# Antibody mutants against SpoVG

The target was the putative septation protein SpoVG.

Target sequence: MEITKIEIRPMQNEGNLKAFCSVIFDNVFIVHSVKVIEGRNGLFVAMPSRKENNGEFRDIAHPIDNSFRLSLEEQVLHRYQEEIGHSHNGLSAHIITEDVKI

Starting Fv, numbered sequentially along each chain: VH: QVQLVQSGAEVKKPGASVKVSCKASGYTFTDLYIHWVRQAPGQRLEWMGWINAEDGQTKYSQKFQGRVTITRDTSASTAYMELSSLRSEDTAVYYCAGSLTFEPSWATFAYWGQGTLVTVSS VL: DIQMTQSPSTLSASVGDRVTITCRASQSIIYRLAWYQQKPGKAPKLLIYDAIRLDSGVPSRFSGSGSGTEFTLTISSLQPDDFATYYCQQAEESPYTFGQGTKVEIK

Predicted complex (target, then binder):
Amino acid sequence: MEITKIEIRPMQNEGNLKAFCSVIFDNVFIVHSVKVIEGRNGLFVAMPSRKENNGEFRDIAHPIDNSFRLSLEEQVLHRYQEEIGHSHNGLSAHIITEDVKI
Amino acid sequence: QVQLVQSGAEVKKPGASVKVSCKASGYTFTDLYIHWVRQAPGQRLEWMGWINAEDGQTKYSQKFQGRVTITRDTSASTAYMELSSLRSEDTAVYYCAGSLTFEPSWATFAYWGQGTLVTVSS
Amino acid sequence: DIQMTQSPSTLSASVGDRVTITCRASQSIIYRLAWYQQKPGKAPKLLIYDAIRLDSGVPSRFSGSGSGTEFTLTISSLQPDDFATYYCQQAEESPYTFGQGTKVEIK
């Protein structure tokens, strides 16, 4: 299973949530609501989750293989760093990759 | 940096109650889960329950259900654990431990108080 | 409840040794496992979370591996500061249970 595209939407505020992400696998499967978060050990990637009735969170989609879990995080964070450099001073809001706009 | 500072040691008689405090600093208190974990002499660590500091929702280990009450005071950035109907086997060090509510590892104890020794003796 | 069983219960080792501690869960916890170090009179200290992630400030000689029901903490070259008791803890479902501990002693 390979990650074939990562879409980053950076947040504009100072909160711990830095970006929403969508991750495409093998050009055939997409997971939305992947997040880049500033945590106690730096930036990390959170998979989409749901708060259960007991107040505990459960991921609804996540890697189970350790090496893939680390690879996914590394790739998402790399794309995030590229995107915030590309979005310098907020000027990138209306420039998108032309190939994927439509 | 999150710091958790607990109240001092307690000596209690069987049948009494104890209330241990845990004051958080260095972070937004309402973004924390505060867990309570105890350790009897020579025994393993034992999770007792948690409180979400934001909304006050709690979860208790079934072993302590009915005897433990976990509360918080958001204006004081402090969580409390009260254990009632104390027995000699409740003699232990009681820790508060913290995790961030927005991290997926929220049930992993990243921050620890210094511990509070509660001695129950007749 | 998910039971956590560590082995060995006590381990004697010399400075420089490779130390391996295992932890077994009574049912799958996927990767929701943490490792803690505890010294006498002190609170536990988080070393490893999510089975394989090193907590900030923890020396790189510590590593975690495993998934499902079988997990391992490895100290690649034991240092004097590493003589302590180590606990695994599952974070998959409440009650969040701990192993019985592994005491690492100087040989």

All structures and binding outcomes here were computed, not measured experimentally.

## Light Y31W and E92D

Light Tyr31 (CDR-L1) lay against target Arg69, and light Glu92 (CDR-L3) made a backbone hydrogen bond to target Arg58. The mutant was predicted to be neutral and was not kept. Both contacts survived, and additions to the target's Pro63 backbone (hydrogen bond) and Arg58 (salt bridge) brought no net gain.

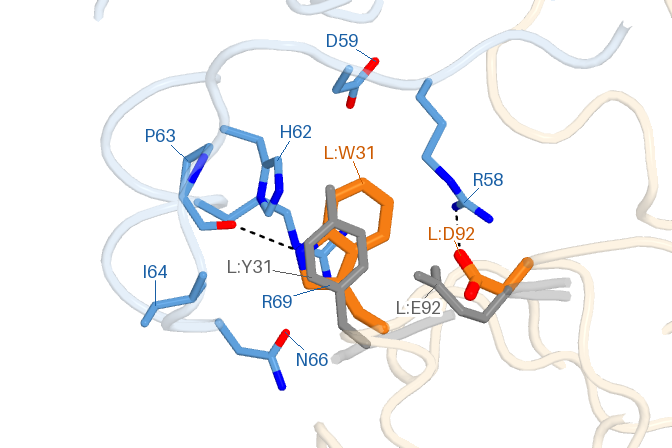
Light Y31W and E92D near target Arg58, Pro63 and Arg69, with old side chains gray, new ones orange and target residues blue. In every panel, a dashed line is a polar contact in that particular model; the text follows the consensus of the predictions, so the two can differ.

## Light Y31F and I52F

Light Tyr31 touched target Arg69, while light Ile52 (CDR-L2) nestled against the target's helical Asn66, Arg69 and Leu70. The pair was predicted to impair binding. No reliable pose emerged, leaving the cause unclear.

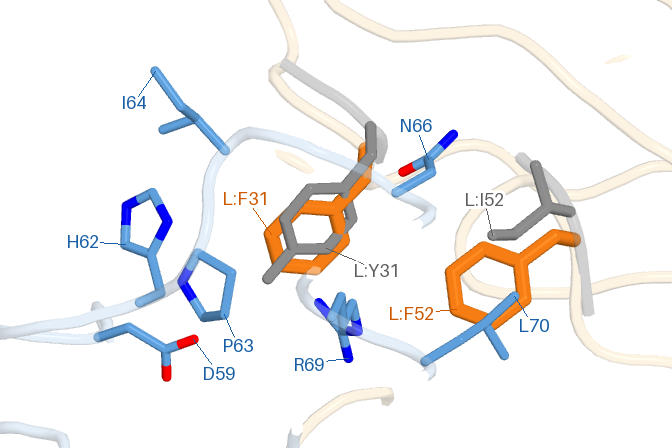
Light Y31F and I52F near target Asn66, Arg69 and Leu70.

## Light I30F and E93D

Light Ile30 (CDR-L1) rested on the target's loop residues His62 and Ile64; light Glu93 (CDR-L3) grazed target Arg58. The modelled interaction got stronger, and this mutant became the baseline. Phe30 kept both contacts, perhaps covering them better. Asp93 formed a salt bridge with Arg58, despite approaching the like-charged target Glu56, which gained a hydrogen bond from light Ser94.

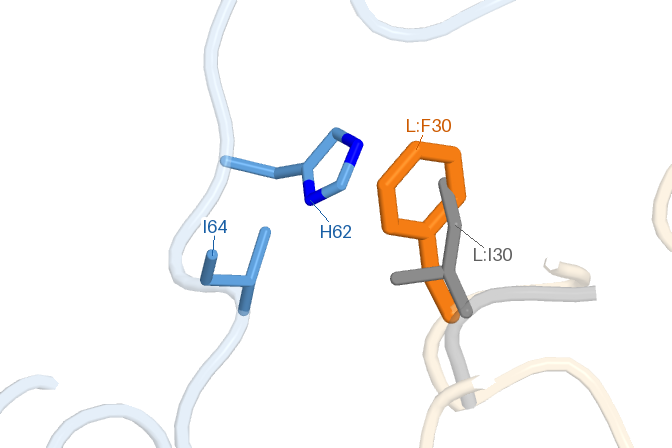
Light I30F beside target His62 and Ile64.

## Heavy F102P and light I52F

Heavy Phe102 (CDR-H3) contacted target Asn16 and Ile37, and light Ile52 sat on the target helix. These mutations were predicted to be very harmful. Pro102 only brushed target Phe57, and Phe52 lost target Asn66. Removing an aromatic face or crowding the helix could each explain it.

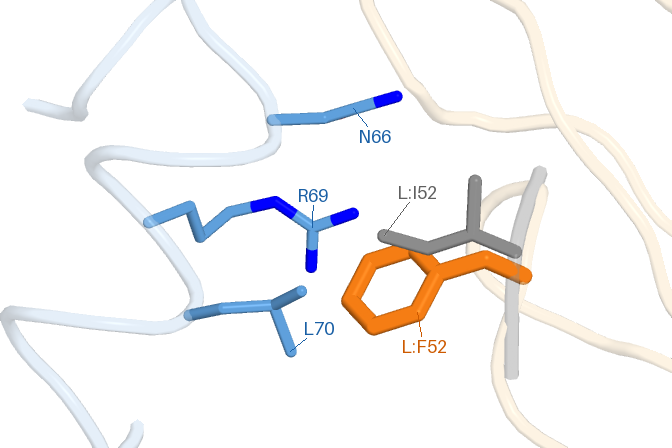
Light I52F beside target Asn66, Arg69 and Leu70.

## Heavy Y33D and light F30H

Heavy Tyr33 (CDR-H1) skimmed target Gly55 and Phe57; light Phe30 covered target His62 and Ile64. Predicted binding weakened sharply. The complex could not be placed with confidence, though both mutations plausibly sacrificed useful hydrophobic surface.

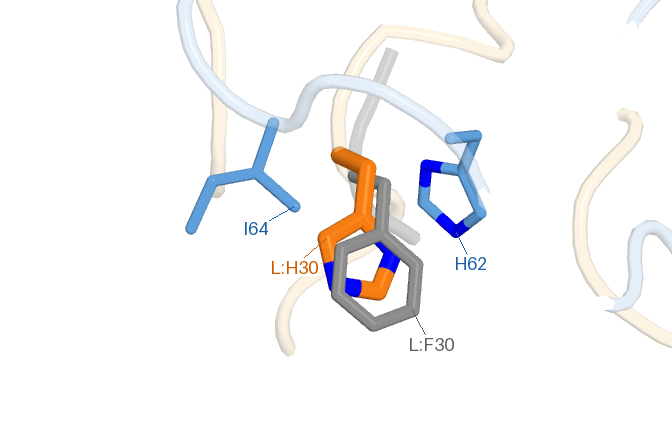
Light F30H near target His62 and Ile64.

## Heavy W50H and K59S

In CDR-H2, heavy Trp50 lay against target Gly55 and Glu56, hydrogen-bonding to the latter, while heavy Lys59 glanced off target Asn54 and Glu56. The change was predicted to be harmless, and the baseline stood. His50 still touched Glu56, and a hydrogen bond from Ser59 may have replaced the tryptophan's.

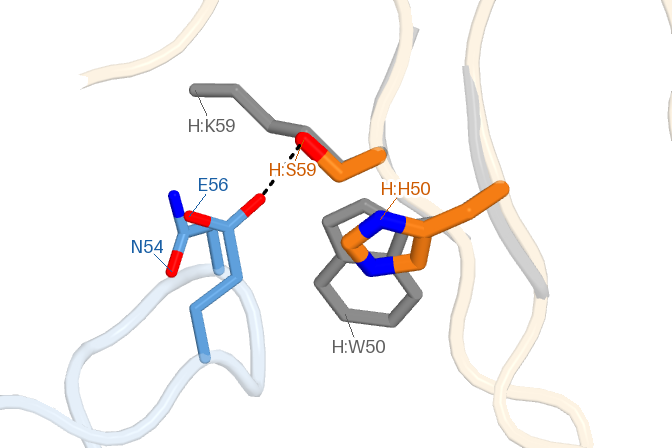
Heavy W50H and K59S near target Asn54 and Glu56, with the old binder superposed on the new pose.

## Heavy L32F and light E92L

Heavy Leu32 (CDR-H1) had no lasting target contact; light Glu92 now formed a salt bridge with target Arg58. The mutant was predicted to improve binding and became the baseline. Phe32 made no steady contact either, Leu92 hardly reached Arg58, and heavy Gln57 gained a hydrogen bond to the target's Asn53 backbone. These contacts do not readily explain the gain, but the bridge appeared dispensable.

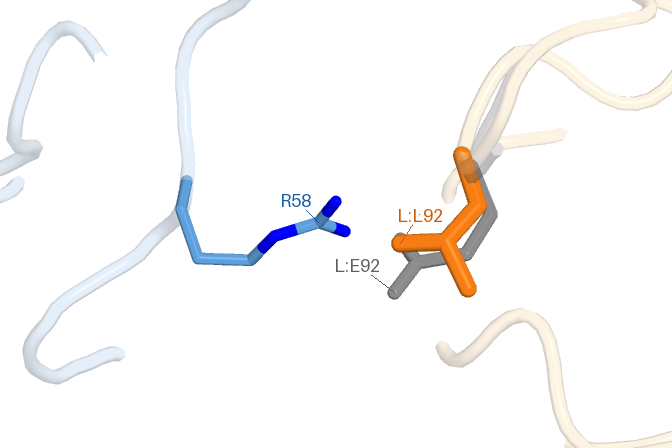
Light E92L beside target Arg58.

## Heavy K59Y, light R32Y and D93N

Heavy Lys59, light Arg32 (CDR-L1) and light Asp93 formed salt bridges with target Glu56, Asp59 and Arg58, respectively. Replacing all three was predicted to be beneficial, giving a new baseline. Tyr59 leaned against target Asn54 and Glu56, while Tyr32 hydrogen-bonded to Asp59 and Asn93 to Arg58. Neutral polar groups may have served this mixed-charge strand at a lower desolvation cost, though no mutation could be credited alone.

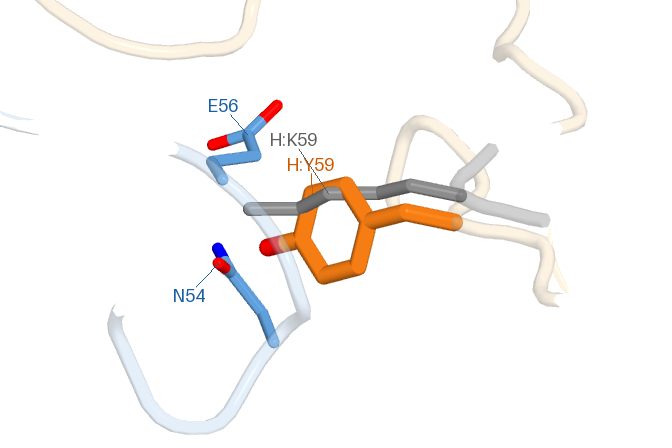
Heavy K59Y beside target Asn54 and Glu56.

## Light S56D and S94E

Light Ser56 (CDR-L2) made a backbone hydrogen bond to target Asn41, and light Ser94 (CDR-L3) hydrogen-bonded to target Glu56. The pair was predicted to be strongly deleterious. No dependable pose was found; repulsion between Glu94 and Glu56 was one possible cause.

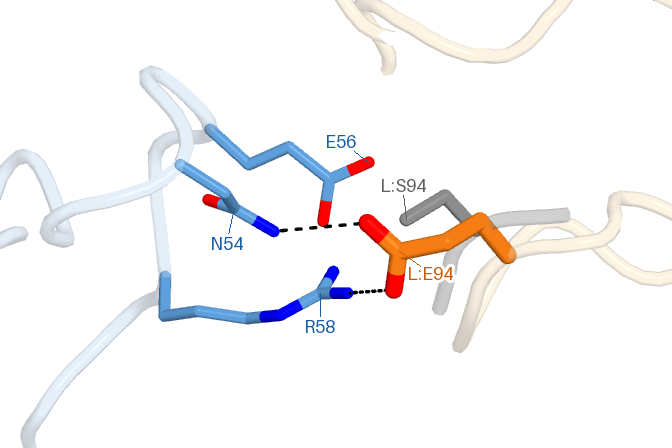
Light S94E near target Asn54, Glu56 and Arg58.

## Light I52F and S94A

Light Ile52 contacted the target helix, and light Ser94 bonded to target Glu56. The modelled interaction got much weaker. Phe52 retained the helix contacts, Ala94 lost the hydrogen bond, and light Tyr31 left target His62. Every mutant containing I52F fared poorly, suggesting the ring fitted badly, although it was never tested alone.

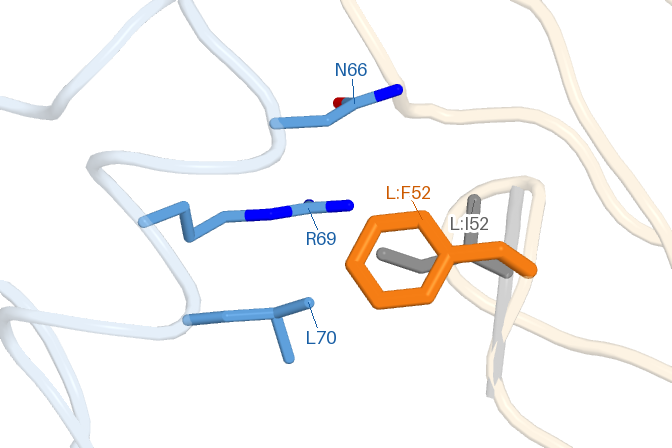
Light I52F against target Asn66, Arg69 and Leu70.

## Light D55L and Y96H

Light Asp55 (CDR-L2) held target Arg40 by a salt bridge and target Asn41 by a hydrogen bond. Light Tyr96 (CDR-L3) touched and hydrogen-bonded to target Glu56. The mutant was predicted to impair binding severely. Leu55 lost both bonds, and His96 kept only its hydrogen bond. Depriving Arg40 of its countercharge probably contributed.

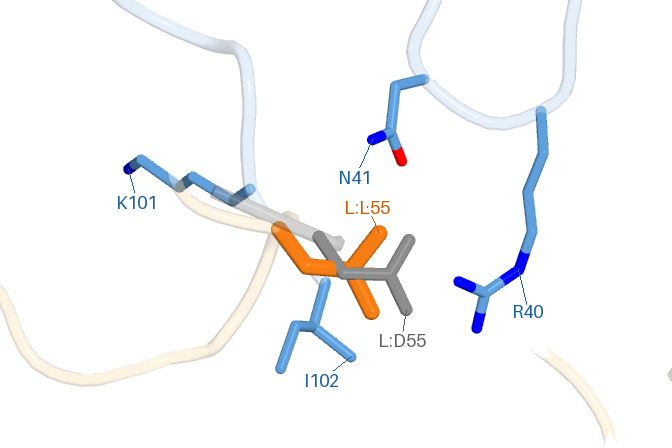
Light D55L near target Arg40 and Asn41.

## Heavy Y33F and light Y96L

Heavy Tyr33 rested against target Phe57, and light Tyr96 engaged target Glu56. This combination was predicted to be harmful. Phe33 preserved its contact, but Leu96 had no steady partner, and Glu56 also lost heavy Tyr59 and its hydrogen bond to heavy Trp50. Disruption around Glu56 seemed the likelier cause.

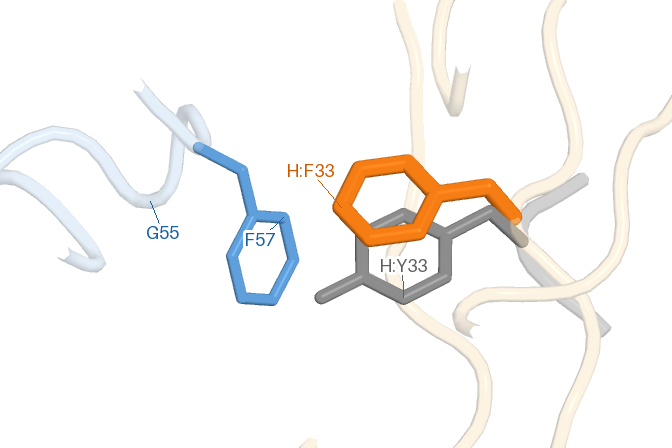
Heavy Y33F beside target Gly55 and Phe57.

## Light F30R and D50N

Light Phe30 covered target His62 and Ile64; light Asp50 (CDR-L2) made a backbone hydrogen bond to target Arg69. A large loss of binding was predicted. Asn50 kept that bond. Arg30 hydrogen-bonded to His62 but abandoned Ile64 and approached the positive target Arg58, suggesting repulsion and poorer hydrophobic cover.

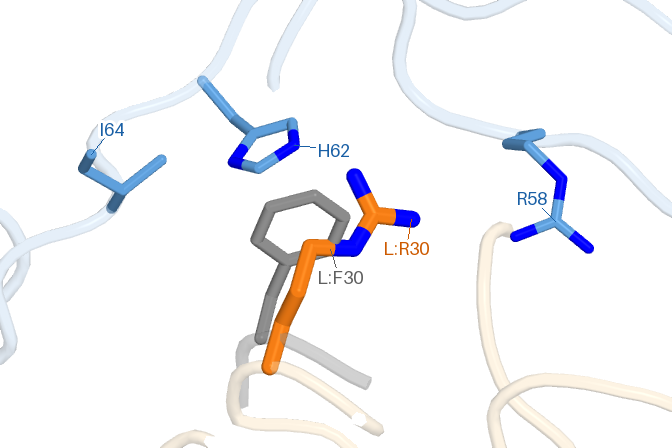
Light F30R near target Arg58, His62 and Ile64.

## Heavy Y111L and light Y96A

Heavy Tyr111 (CDR-H3) and light Tyr96 each offered a ring and a hydrogen bond, to target Arg40 and Glu56 respectively. The mutations were predicted to weaken binding. Neither replacement held a steady contact, probably because short, nonpolar side chains could neither reach nor bond to these charges.

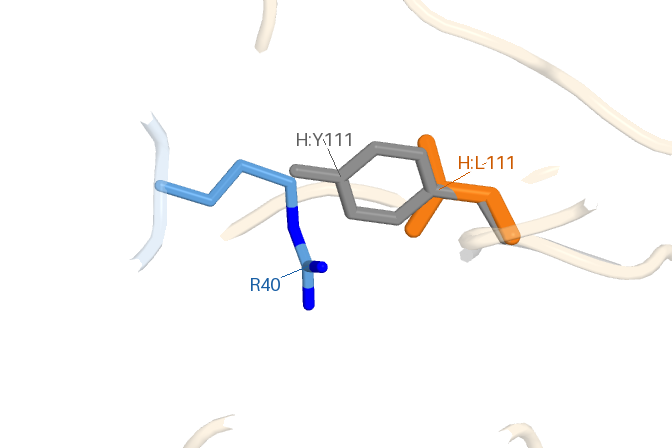
Heavy Y111L near target Arg40.

## Light Y31H and D55I

Light Tyr31 touched target His62 and Arg69, and light Asp55 bonded to target Arg40 and Asn41. The mutant was predicted to be deleterious. His31 kept its contacts, whereas Ile55 disengaged, and Asn41 also lost its hydrogen bonds to light Tyr49 and Ser56. The aspartate may have organized this whole polar cluster.

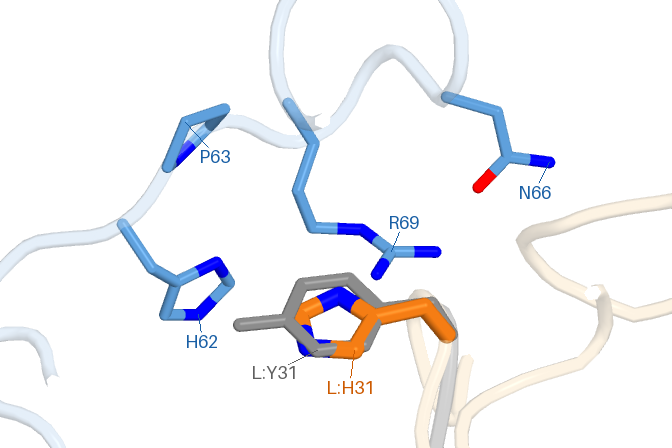
Light Y31H near target His62 and Arg69, with the old binder superposed on the new pose.

## Light D55E and S94G

Light Asp55 paired with target Arg40 and Asn41, and light Ser94 with target Glu56. Predicted binding was essentially unchanged, so the baseline remained. Glu55 reproduced both bonds, suggesting that charge mattered more than length. Gly94 gave up the serine's hydrogen bond, which was apparently not essential.

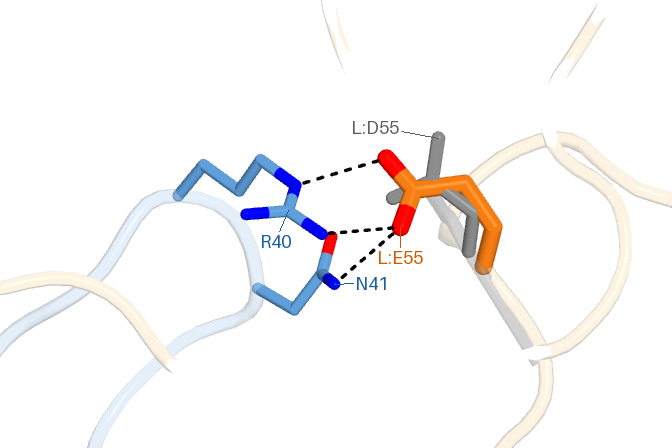
Light D55E beside target Arg40 and Asn41.

## Heavy Y59Q and light S94R

Heavy Tyr59 lay along target Asn54 and Glu56, and light Ser94 hydrogen-bonded to Glu56. The modelled interaction became far weaker. Gln59 bonded to the Asn54 backbone but left Glu56, with which Arg94 formed a salt bridge. The contacts did not clearly explain the loss; a long side chain at light 94 may have crowded the site.

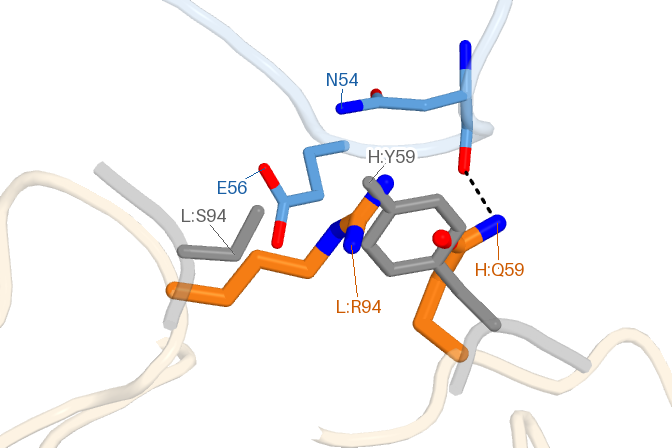
Heavy Y59Q and light S94R near target Asn54 and Glu56.

## What the predictions favored

The best design carried heavy L32F and K59Y with light I30F, R32Y, E92L and E93N. It was predicted to bind far better than the start, with a confidently modelled interface.

Final sequence: VH: QVQLVQSGAEVKKPGASVKVSCKASGYTFTDFYIHWVRQAPGQRLEWMGWINAEDGQTYYSQKFQGRVTITRDTSASTAYMELSSLRSEDTAVYYCAGSLTFEPSWATFAYWGQGTLVTVSS VL: DIQMTQSPSTLSASVGDRVTITCRASQSIFYYLAWYQQKPGKAPKLLIYDAIRLDSGVPSRFSGSGSGTEFTLTISSLQPDDFATYYCQQALNSPYTFGQGTKVEIK

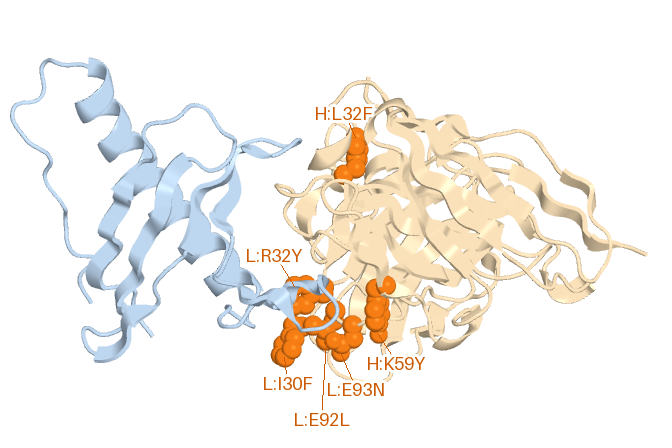
The final complex, with the target pale blue, the binder pale orange and side chains differing from the start as orange spheres.

Mutations always came in combination, so preferences at single positions remained inferences. At the target's Arg40–Asn41 loop, the predictions favored an acid at light 55 and tyrosine at heavy 111. Along the target's Glu56–Asp59 strand, they favored neutral hydrogen-bonding residues: tyrosines at heavy 59, light 32 and light 96, asparagine at light 93, and serine or glycine at light 94.

Hydrophobic contacts completed the modelled interface, with light Phe30 on target His62 and Ile64, a large aromatic at light 31 beside target Arg69, light Ile52 on the helix, and heavy Phe102 near target Asn16.

The predictions disfavored phenylalanine at light 52, polar replacements at light 30, aliphatic residues at light 55 or 96, and long charged side chains at light 94. Additional salt bridges were no guarantee of stronger predicted binding.